Researcher: The target is a WXG100 protein from Eubacteriales, or one domain of it, and the binder is a nanobody.

Target sequence: MSESVIRKLDTSKMDAAIKAFSEGVKEYNNIRTTVKLATTNLFLDWSGKGRNAFEKDYEAIYIQLKDIEDILYELYNALVDGLSAYISSDEALNKKMTR

Starting nanobody: QVQLQESGGGLVQPGGSLRLSCAASGSIISSYYMGWYRQVPGKERELVATINDRGFTYFADSARGRFTISRGNAKNTVYLQMNNLKPEDTAVYYCWSFPSDRPLYDTWGQGTQVTVSS

Here is the predicted structure of the unmutated complex.
């Protein structure tokens, strides 16, 4: 089966995926920052029992959003590392074959 | 606890540039969000820019495209580069920080005056 030969990776799709993950990480940072800024303003004038409960929920949610951002960043790095390793291997193979 | 010290404020003409610095002491800055607020007398403090512990930045609309924010090599200093300054940028600029895992523990600097006037 001639098509069982390993195909060259489509680097344009890898580049698009890397860009999409980078933009996703930025958008998660924007969301966490926006929520932090809004609650900073809110807490200046808020007192009472409801505030304490809200603060606990807010802190837990804020940390969950950071965890998601960290995961997206790790996926982004894995894509960048994988593309770099693929390009390096392809260049080495080409050098061997051009002799 | 983090302690913040601003510097770099001053008088500048419209269209000019200034670079503000904020030095943090008492903790490892890489685990903190840092940024800048500003306040015009009689008004509430408003956000200018932030930089998180991974280097991601966020800007208020009034600053986007004109200001940049960065960290120094030792991660205990944050810079705000302000370009194309306008009279409405006149304010006291405050360095601001909070731990990335304790978002309710905000710390503020003492402020540095920026005046944009001919």

Where is the site?

Modeller: On the target's helices, across Ser22 to Leu44 and Arg51 to Tyr73. Numbering is sequential along each chain, with no antibody scheme. All structures and binding effects here are model predictions, not experimental findings.

Researcher: Does swapping D53E in CDR2 together with P103Y in CDR3 weaken the nanobody's hold?

Modeller: Yes, the predicted hold is weaker, so the start remains the running best. Asp53 formed a salt bridge with target Lys66. Pro103 rested against target Tyr58, Glu59 and Tyr62, its backbone hydrogen-bonding to Lys36. This design has no reliable pose, and the swaps' effects can't be separated.

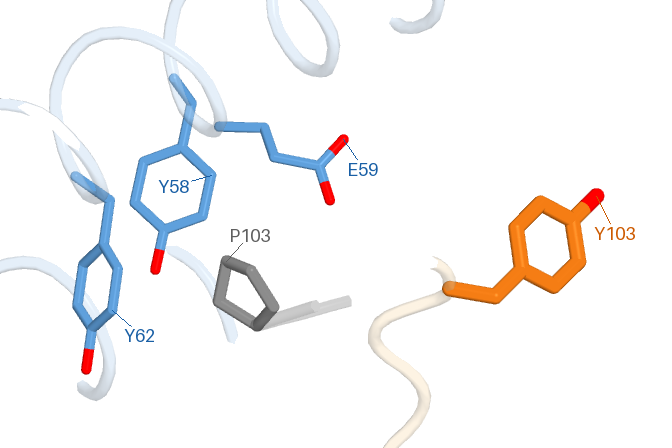
P103Y overlaid on the earlier pose, with the old side chain gray, the new one orange and target Tyr58, Glu59 and Tyr62 blue. The close-ups each come from a single predicted structure, whose polar contacts are dashed; only those that persist from model to model count as bonds in the text.

Researcher: Does P103M alone push affinity up or down?

Modeller: Down, the prediction says, again with no trustworthy pose. Proline's compact ring may both fit this spot and brace the loop, which flexible methionine cannot do.

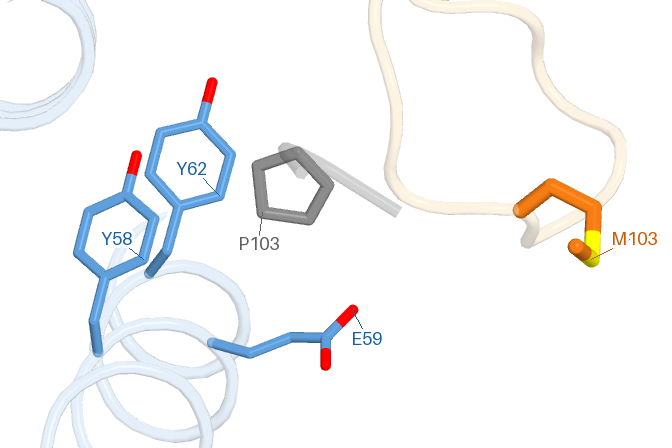
P103M overlaid on the earlier pose beside target Tyr58, Glu59 and Tyr62.

Researcher: Is D101Y with P103W, both in CDR3, harmful or helpful?

Modeller: Harmful, as modelled. Asp101 only grazed target Glu59 and Ile63, and the new design can't be placed with confidence. Losing the proline is a plausible cause, though Tyr101 may contribute.

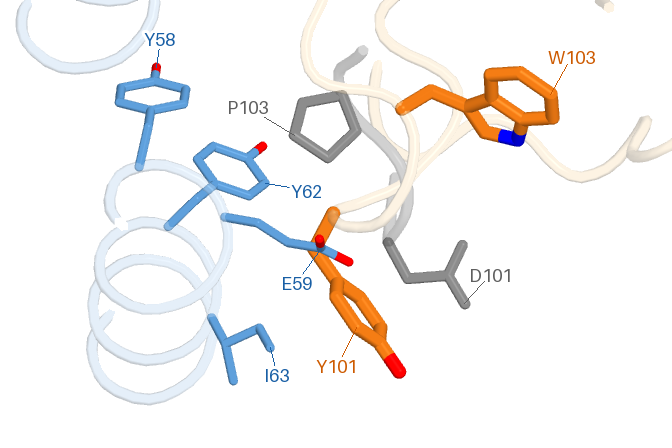
P103W and D101Y near target Tyr58, Glu59, Tyr62 and Ile63.

Researcher: Is R54Y in CDR2 expected to increase affinity?

Modeller: Yes, an increase is expected, making this the running best. Arg54 had a salt bridge to target Asp70 but sat near the like-charged Lys66. Tyrosine still lies against Asp70 and Tyr73, and hydrogen-bonds to Asp70. Relief of the repulsion probably outweighs the lost bridge.

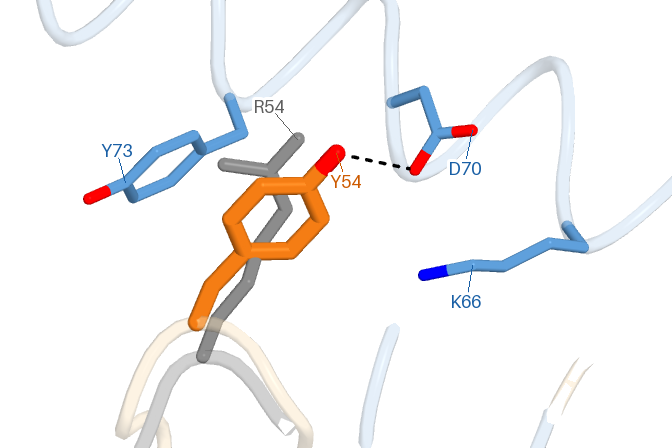
R54Y with target Lys66, Asp70 and Tyr73.

Researcher: What is the expected affinity change for Y33D in CDR1 with D101N?

Modeller: A predicted increase, and both swaps carry forward. Tyr33 hydrogen-bonded to target Arg32 and Glu69, whereas aspartate forms a salt bridge with Arg32. Asn101 only brushes target Ile63 and Lys66, and binder Asp53 now lies near the target's like-charged Asp70. The new bridge is the likelier benefit, but neither swap appears alone.

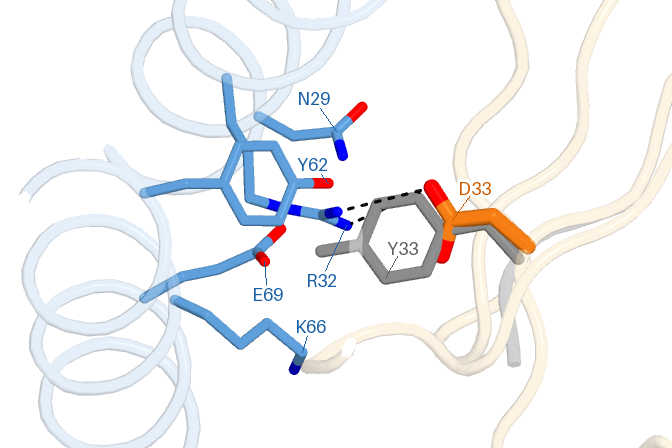
Y33D with target Asn29, Arg32, Tyr62, Lys66 and Glu69.

Researcher: Does D106L in CDR3 loosen the hold?

Modeller: Yes, it loosens in the prediction. Leucine reaches target Leu37 and Thr40 but gives up the salt bridge to Lys36, and binder Trp96 also loses touch with that lysine. Nonpolar contact seems a poor substitute for the charge pair.

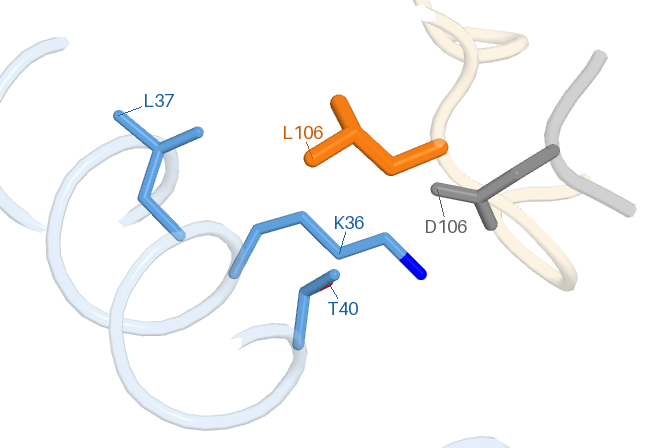
D106L with target Lys36, Leu37 and Thr40.

Researcher: Do F98R and S100R in CDR3 move affinity up or down?

Modeller: Neither direction, by the prediction, so the running best stands. Arg100 keeps serine's contact with target Lys66 and adds salt bridges to Asp67 and Asp70. Arg98, however, loses phenylalanine's contact with target Tyr62 and puts positive charge near Arg32 and Lys36. The effects may cancel.

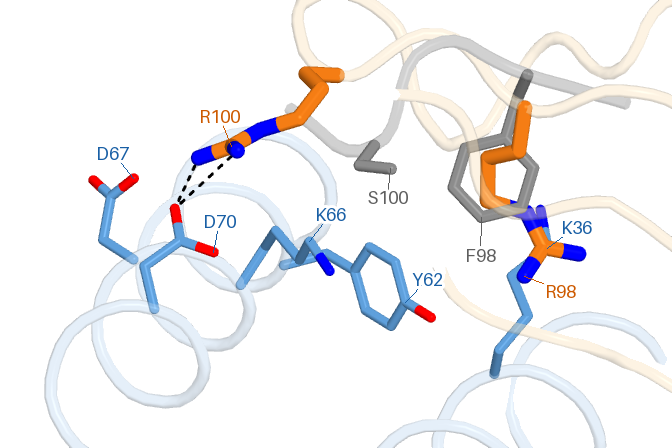
S100R and F98R near target Lys36, Tyr62, Lys66, Asp67 and Asp70, with the old binder overlaid on the new pose.

Researcher: Is S100H with Y105R, also in CDR3, harmful or helpful?

Modeller: Helpful, with a large predicted gain, and this becomes the running best. His100 leans on target Lys66 as serine did. Tyr105 hardly reached target Glu59, but arginine forms a salt bridge with Glu55. Binder Arg102 now bridges to Glu55 too, and framework Tyr37 hydrogen-bonds to target Asn41, although CDR3 loses some contact with target Tyr58 and Tyr62. Matching the acidic patch probably helps, but the credit belongs to the pair.

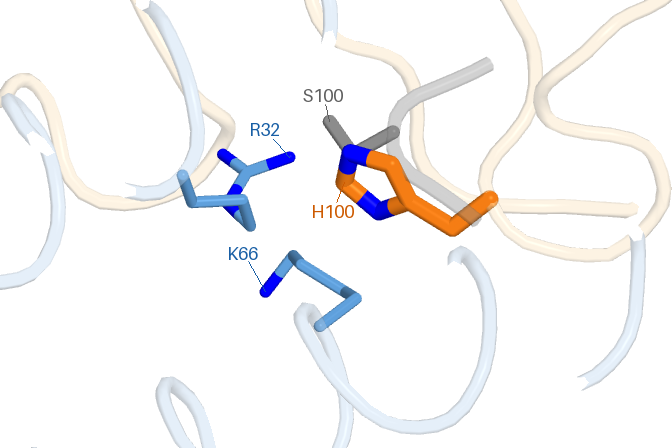
S100H with target Arg32 and Lys66.

Researcher: Are S31T in CDR1 and F56L in CDR2 expected to increase affinity?

Modeller: No, little change is expected, and neither is kept. Position 31 makes no lasting target contact either way. Phe56 covered target Val25, Lys26, Asn29 and Tyr73, while the smaller leucine reaches only Asn29.

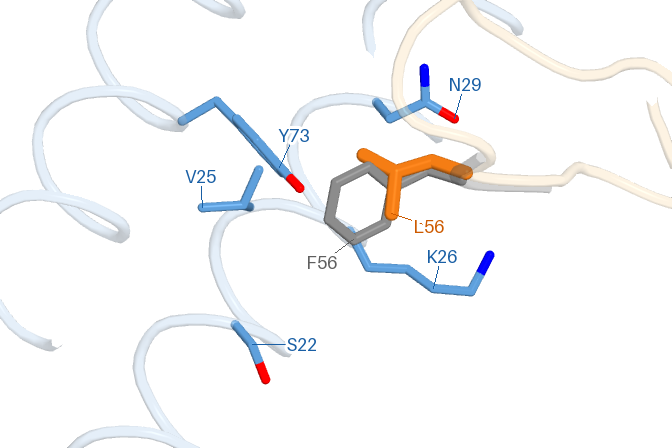
F56L with target Val25, Lys26, Asn29 and Tyr73.

Researcher: What change is expected from F56L by itself?

Modeller: None to speak of in the prediction. The same contacts go, and in both designs binder Tyr37 loses its bond to target Asn41 and binder Leu104 leaves target Phe43. The contacts don't explain why this costs so little.

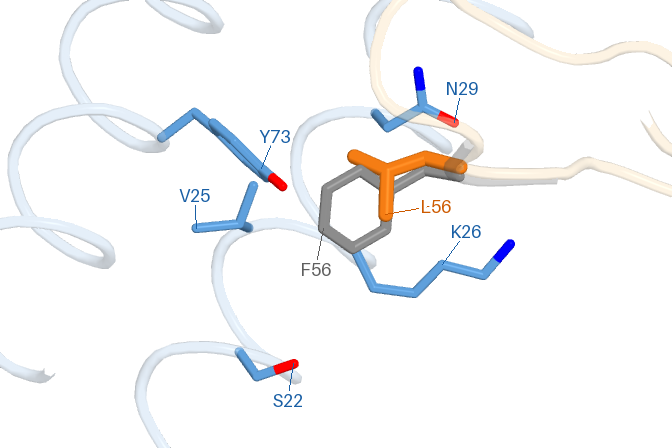
F56L alone, beside target Val25, Lys26, Asn29 and Tyr73.

Researcher: Does Y54T reduce the hold?

Modeller: Yes, the predicted hold falls sharply, and no dependable pose emerges. Threonine has a hydroxyl but is probably too short to reach target Asp70 and cover Tyr73, as both tyrosine and arginine did.

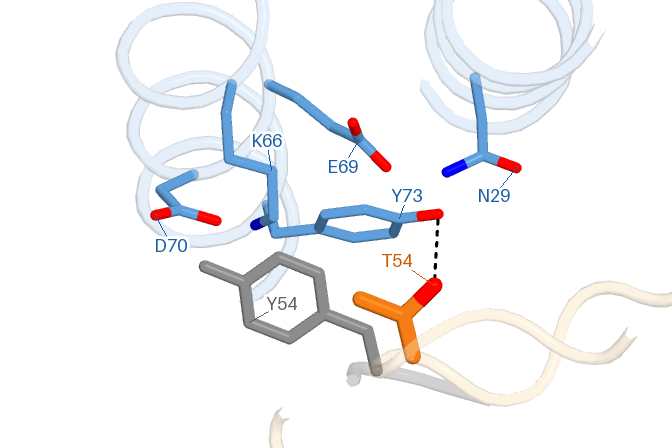
Y54T near target Lys66, Glu69, Asp70 and Tyr73.

Researcher: Does S31T alone send affinity up or down?

Modeller: Neither, as computed. Neither residue settles against the target, so the extra methyl group presumably has nothing to engage.

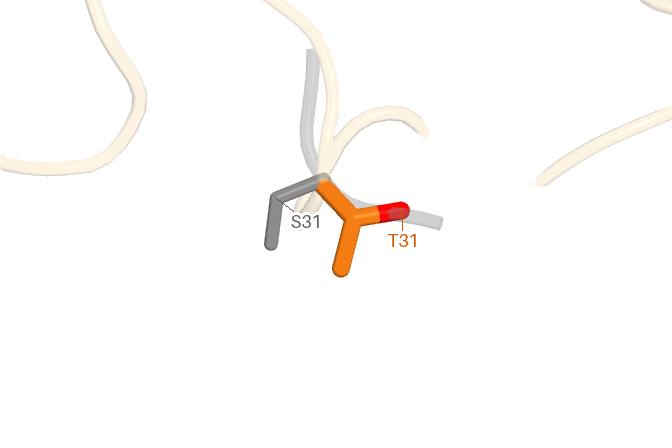
S31T, with no target residue close enough to draw.

Researcher: Is P103V with D106I harmful or helpful?

Modeller: Very harmful, in the prediction. Valine just skims target Glu59, losing proline's contacts with Tyr62 and Ile63 and its backbone bond to Lys36. Isoleucine touches target Thr40 but forfeits aspartate's hydrogen bond to it and the bridge to Lys36. Both swaps thus remove a link to that lysine, and both may contribute.

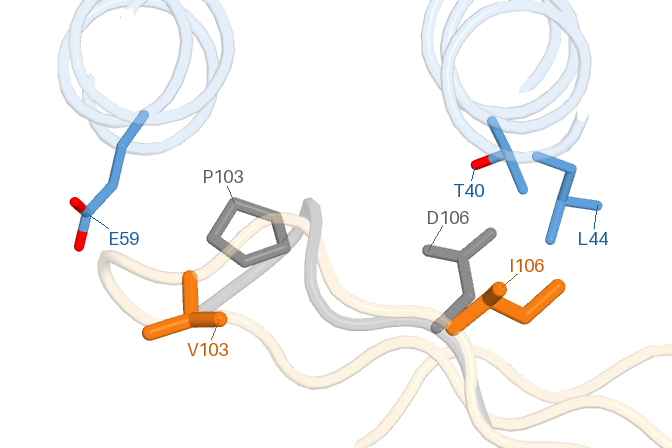
P103V and D106I near target Thr40, Leu44 and Glu59, with the old binder overlaid on the new pose.

Researcher: Are I28T and S31T, both in CDR1, expected to raise affinity?

Modeller: No, it is expected to stay about level. Both positions lack persistent target contacts before and after. Binder Leu104 slips from target Phe43, at no evident cost.

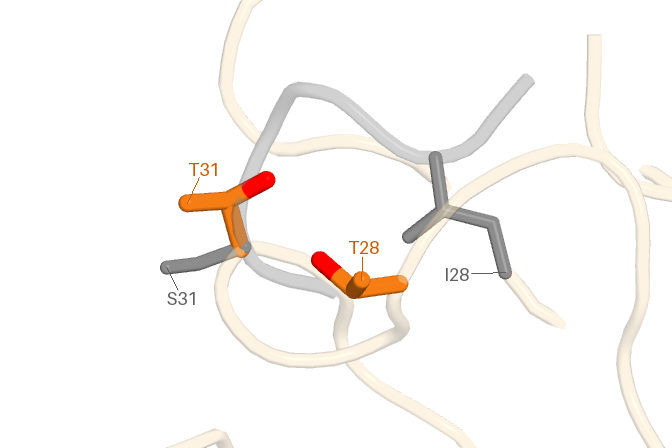
I28T and S31T, with no target residue close enough to draw.

Researcher: What is the expected change for F56S with R102Y in CDR3?

Modeller: A predicted decrease. Serine trades the ring's broad contact for a hydrogen bond to target Asn29. Tyr102 scarcely meets target Glu59, where arginine bridged to both Glu55 and Glu59. Since leucine was tolerated at 56, I suspect the lost charge, though serine is smaller still and may share the blame.

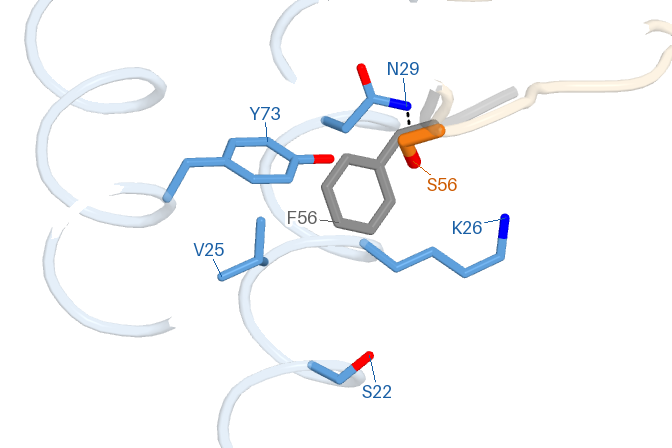
F56S with target Val25, Lys26, Asn29 and Tyr73.

Researcher: Does D33H with Y54F weaken the hold?

Modeller: Yes, the predicted hold is far weaker, and the pose is uncertain. Histidine lacks the negative charge that paired with target Arg32, and phenylalanine lacks the hydroxyl that bonded to target Asp70. Either loss, or both, could be responsible.

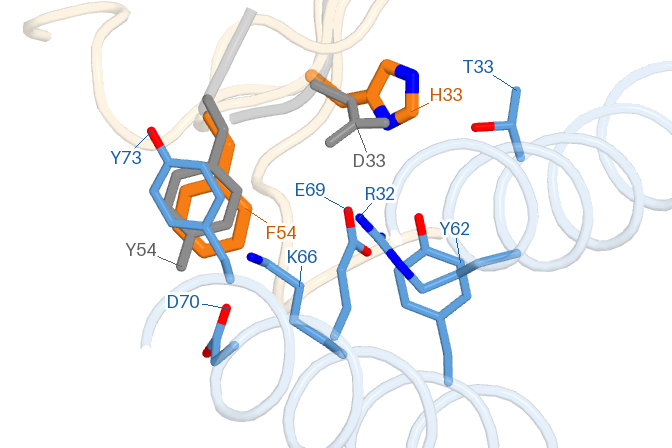
Y54F and D33H near target Arg32, Lys66, Glu69, Asp70 and Tyr73.

Researcher: Does R102M push affinity up or down?

Modeller: Steeply down, as predicted. Methionine is long but uncharged, and keeps no stable target contact in place of the bridges to Glu55 and Glu59. Binder Tyr58 also leaves target Leu37, and binder Pro103 leaves target Ile63. This single swap suggests that arginine's charge anchors the loop.

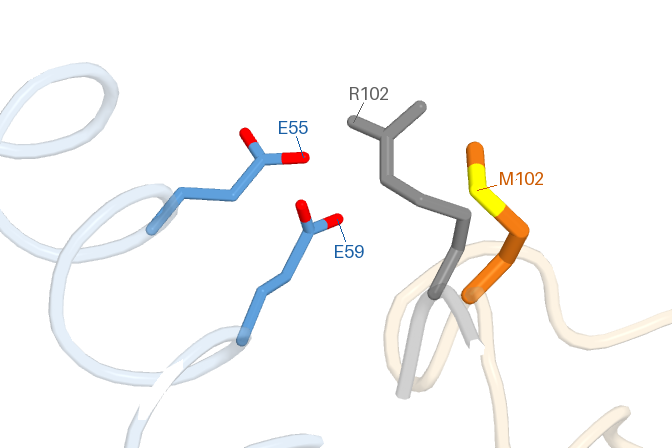
R102M with target Glu55 and Glu59.

Researcher: Which design is best overall?

Modeller: The one carrying Y33D, R54Y, S100H, D101N and Y105R. It is predicted to bind far better than the start, with a confidently modelled interface.

Final nanobody: QVQLQESGGGLVQPGGSLRLSCAASGSIISSYDMGWYRQVPGKERELVATINDYGFTYFADSARGRFTISRGNAKNTVYLQMNNLKPEDTAVYYCWSFPHNRPLRDTWGQGTQVTVSS

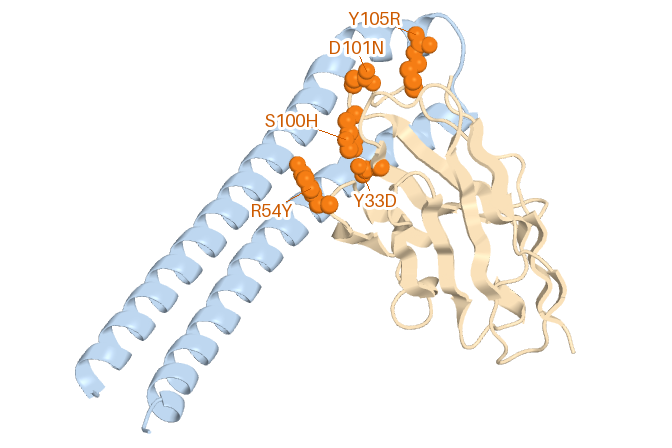
The final complex, with the target pale blue, the binder pale orange and the side chains that differ from the start as orange spheres.

Researcher: What does this target want from a binder?

Modeller: The predictions favor matching its charges patch by patch. Arginine at binder 102 meets target Glu55 and Glu59, and aspartate at 106 meets Lys36. Arg105 facing target Glu55 and Asp33 facing target Arg32 fit the same pattern, though each arrived with a second swap. Position 54 does best with tyrosine, which bonds to target Asp70 and covers Tyr73, and 103 with proline, against target Glu59, Tyr62 and Ile63. Binder Tyr37, Leu47, Tyr58 and Trp96 surround target Leu37, but their importance is untested.

The predictions argue against replacing Pro103, shortening 54 to threonine, or trading the charges at 102 and 106 for hydrophobic side chains. Threonine at 28 and 31 and leucine at 56 are tolerated but bring no predicted gain.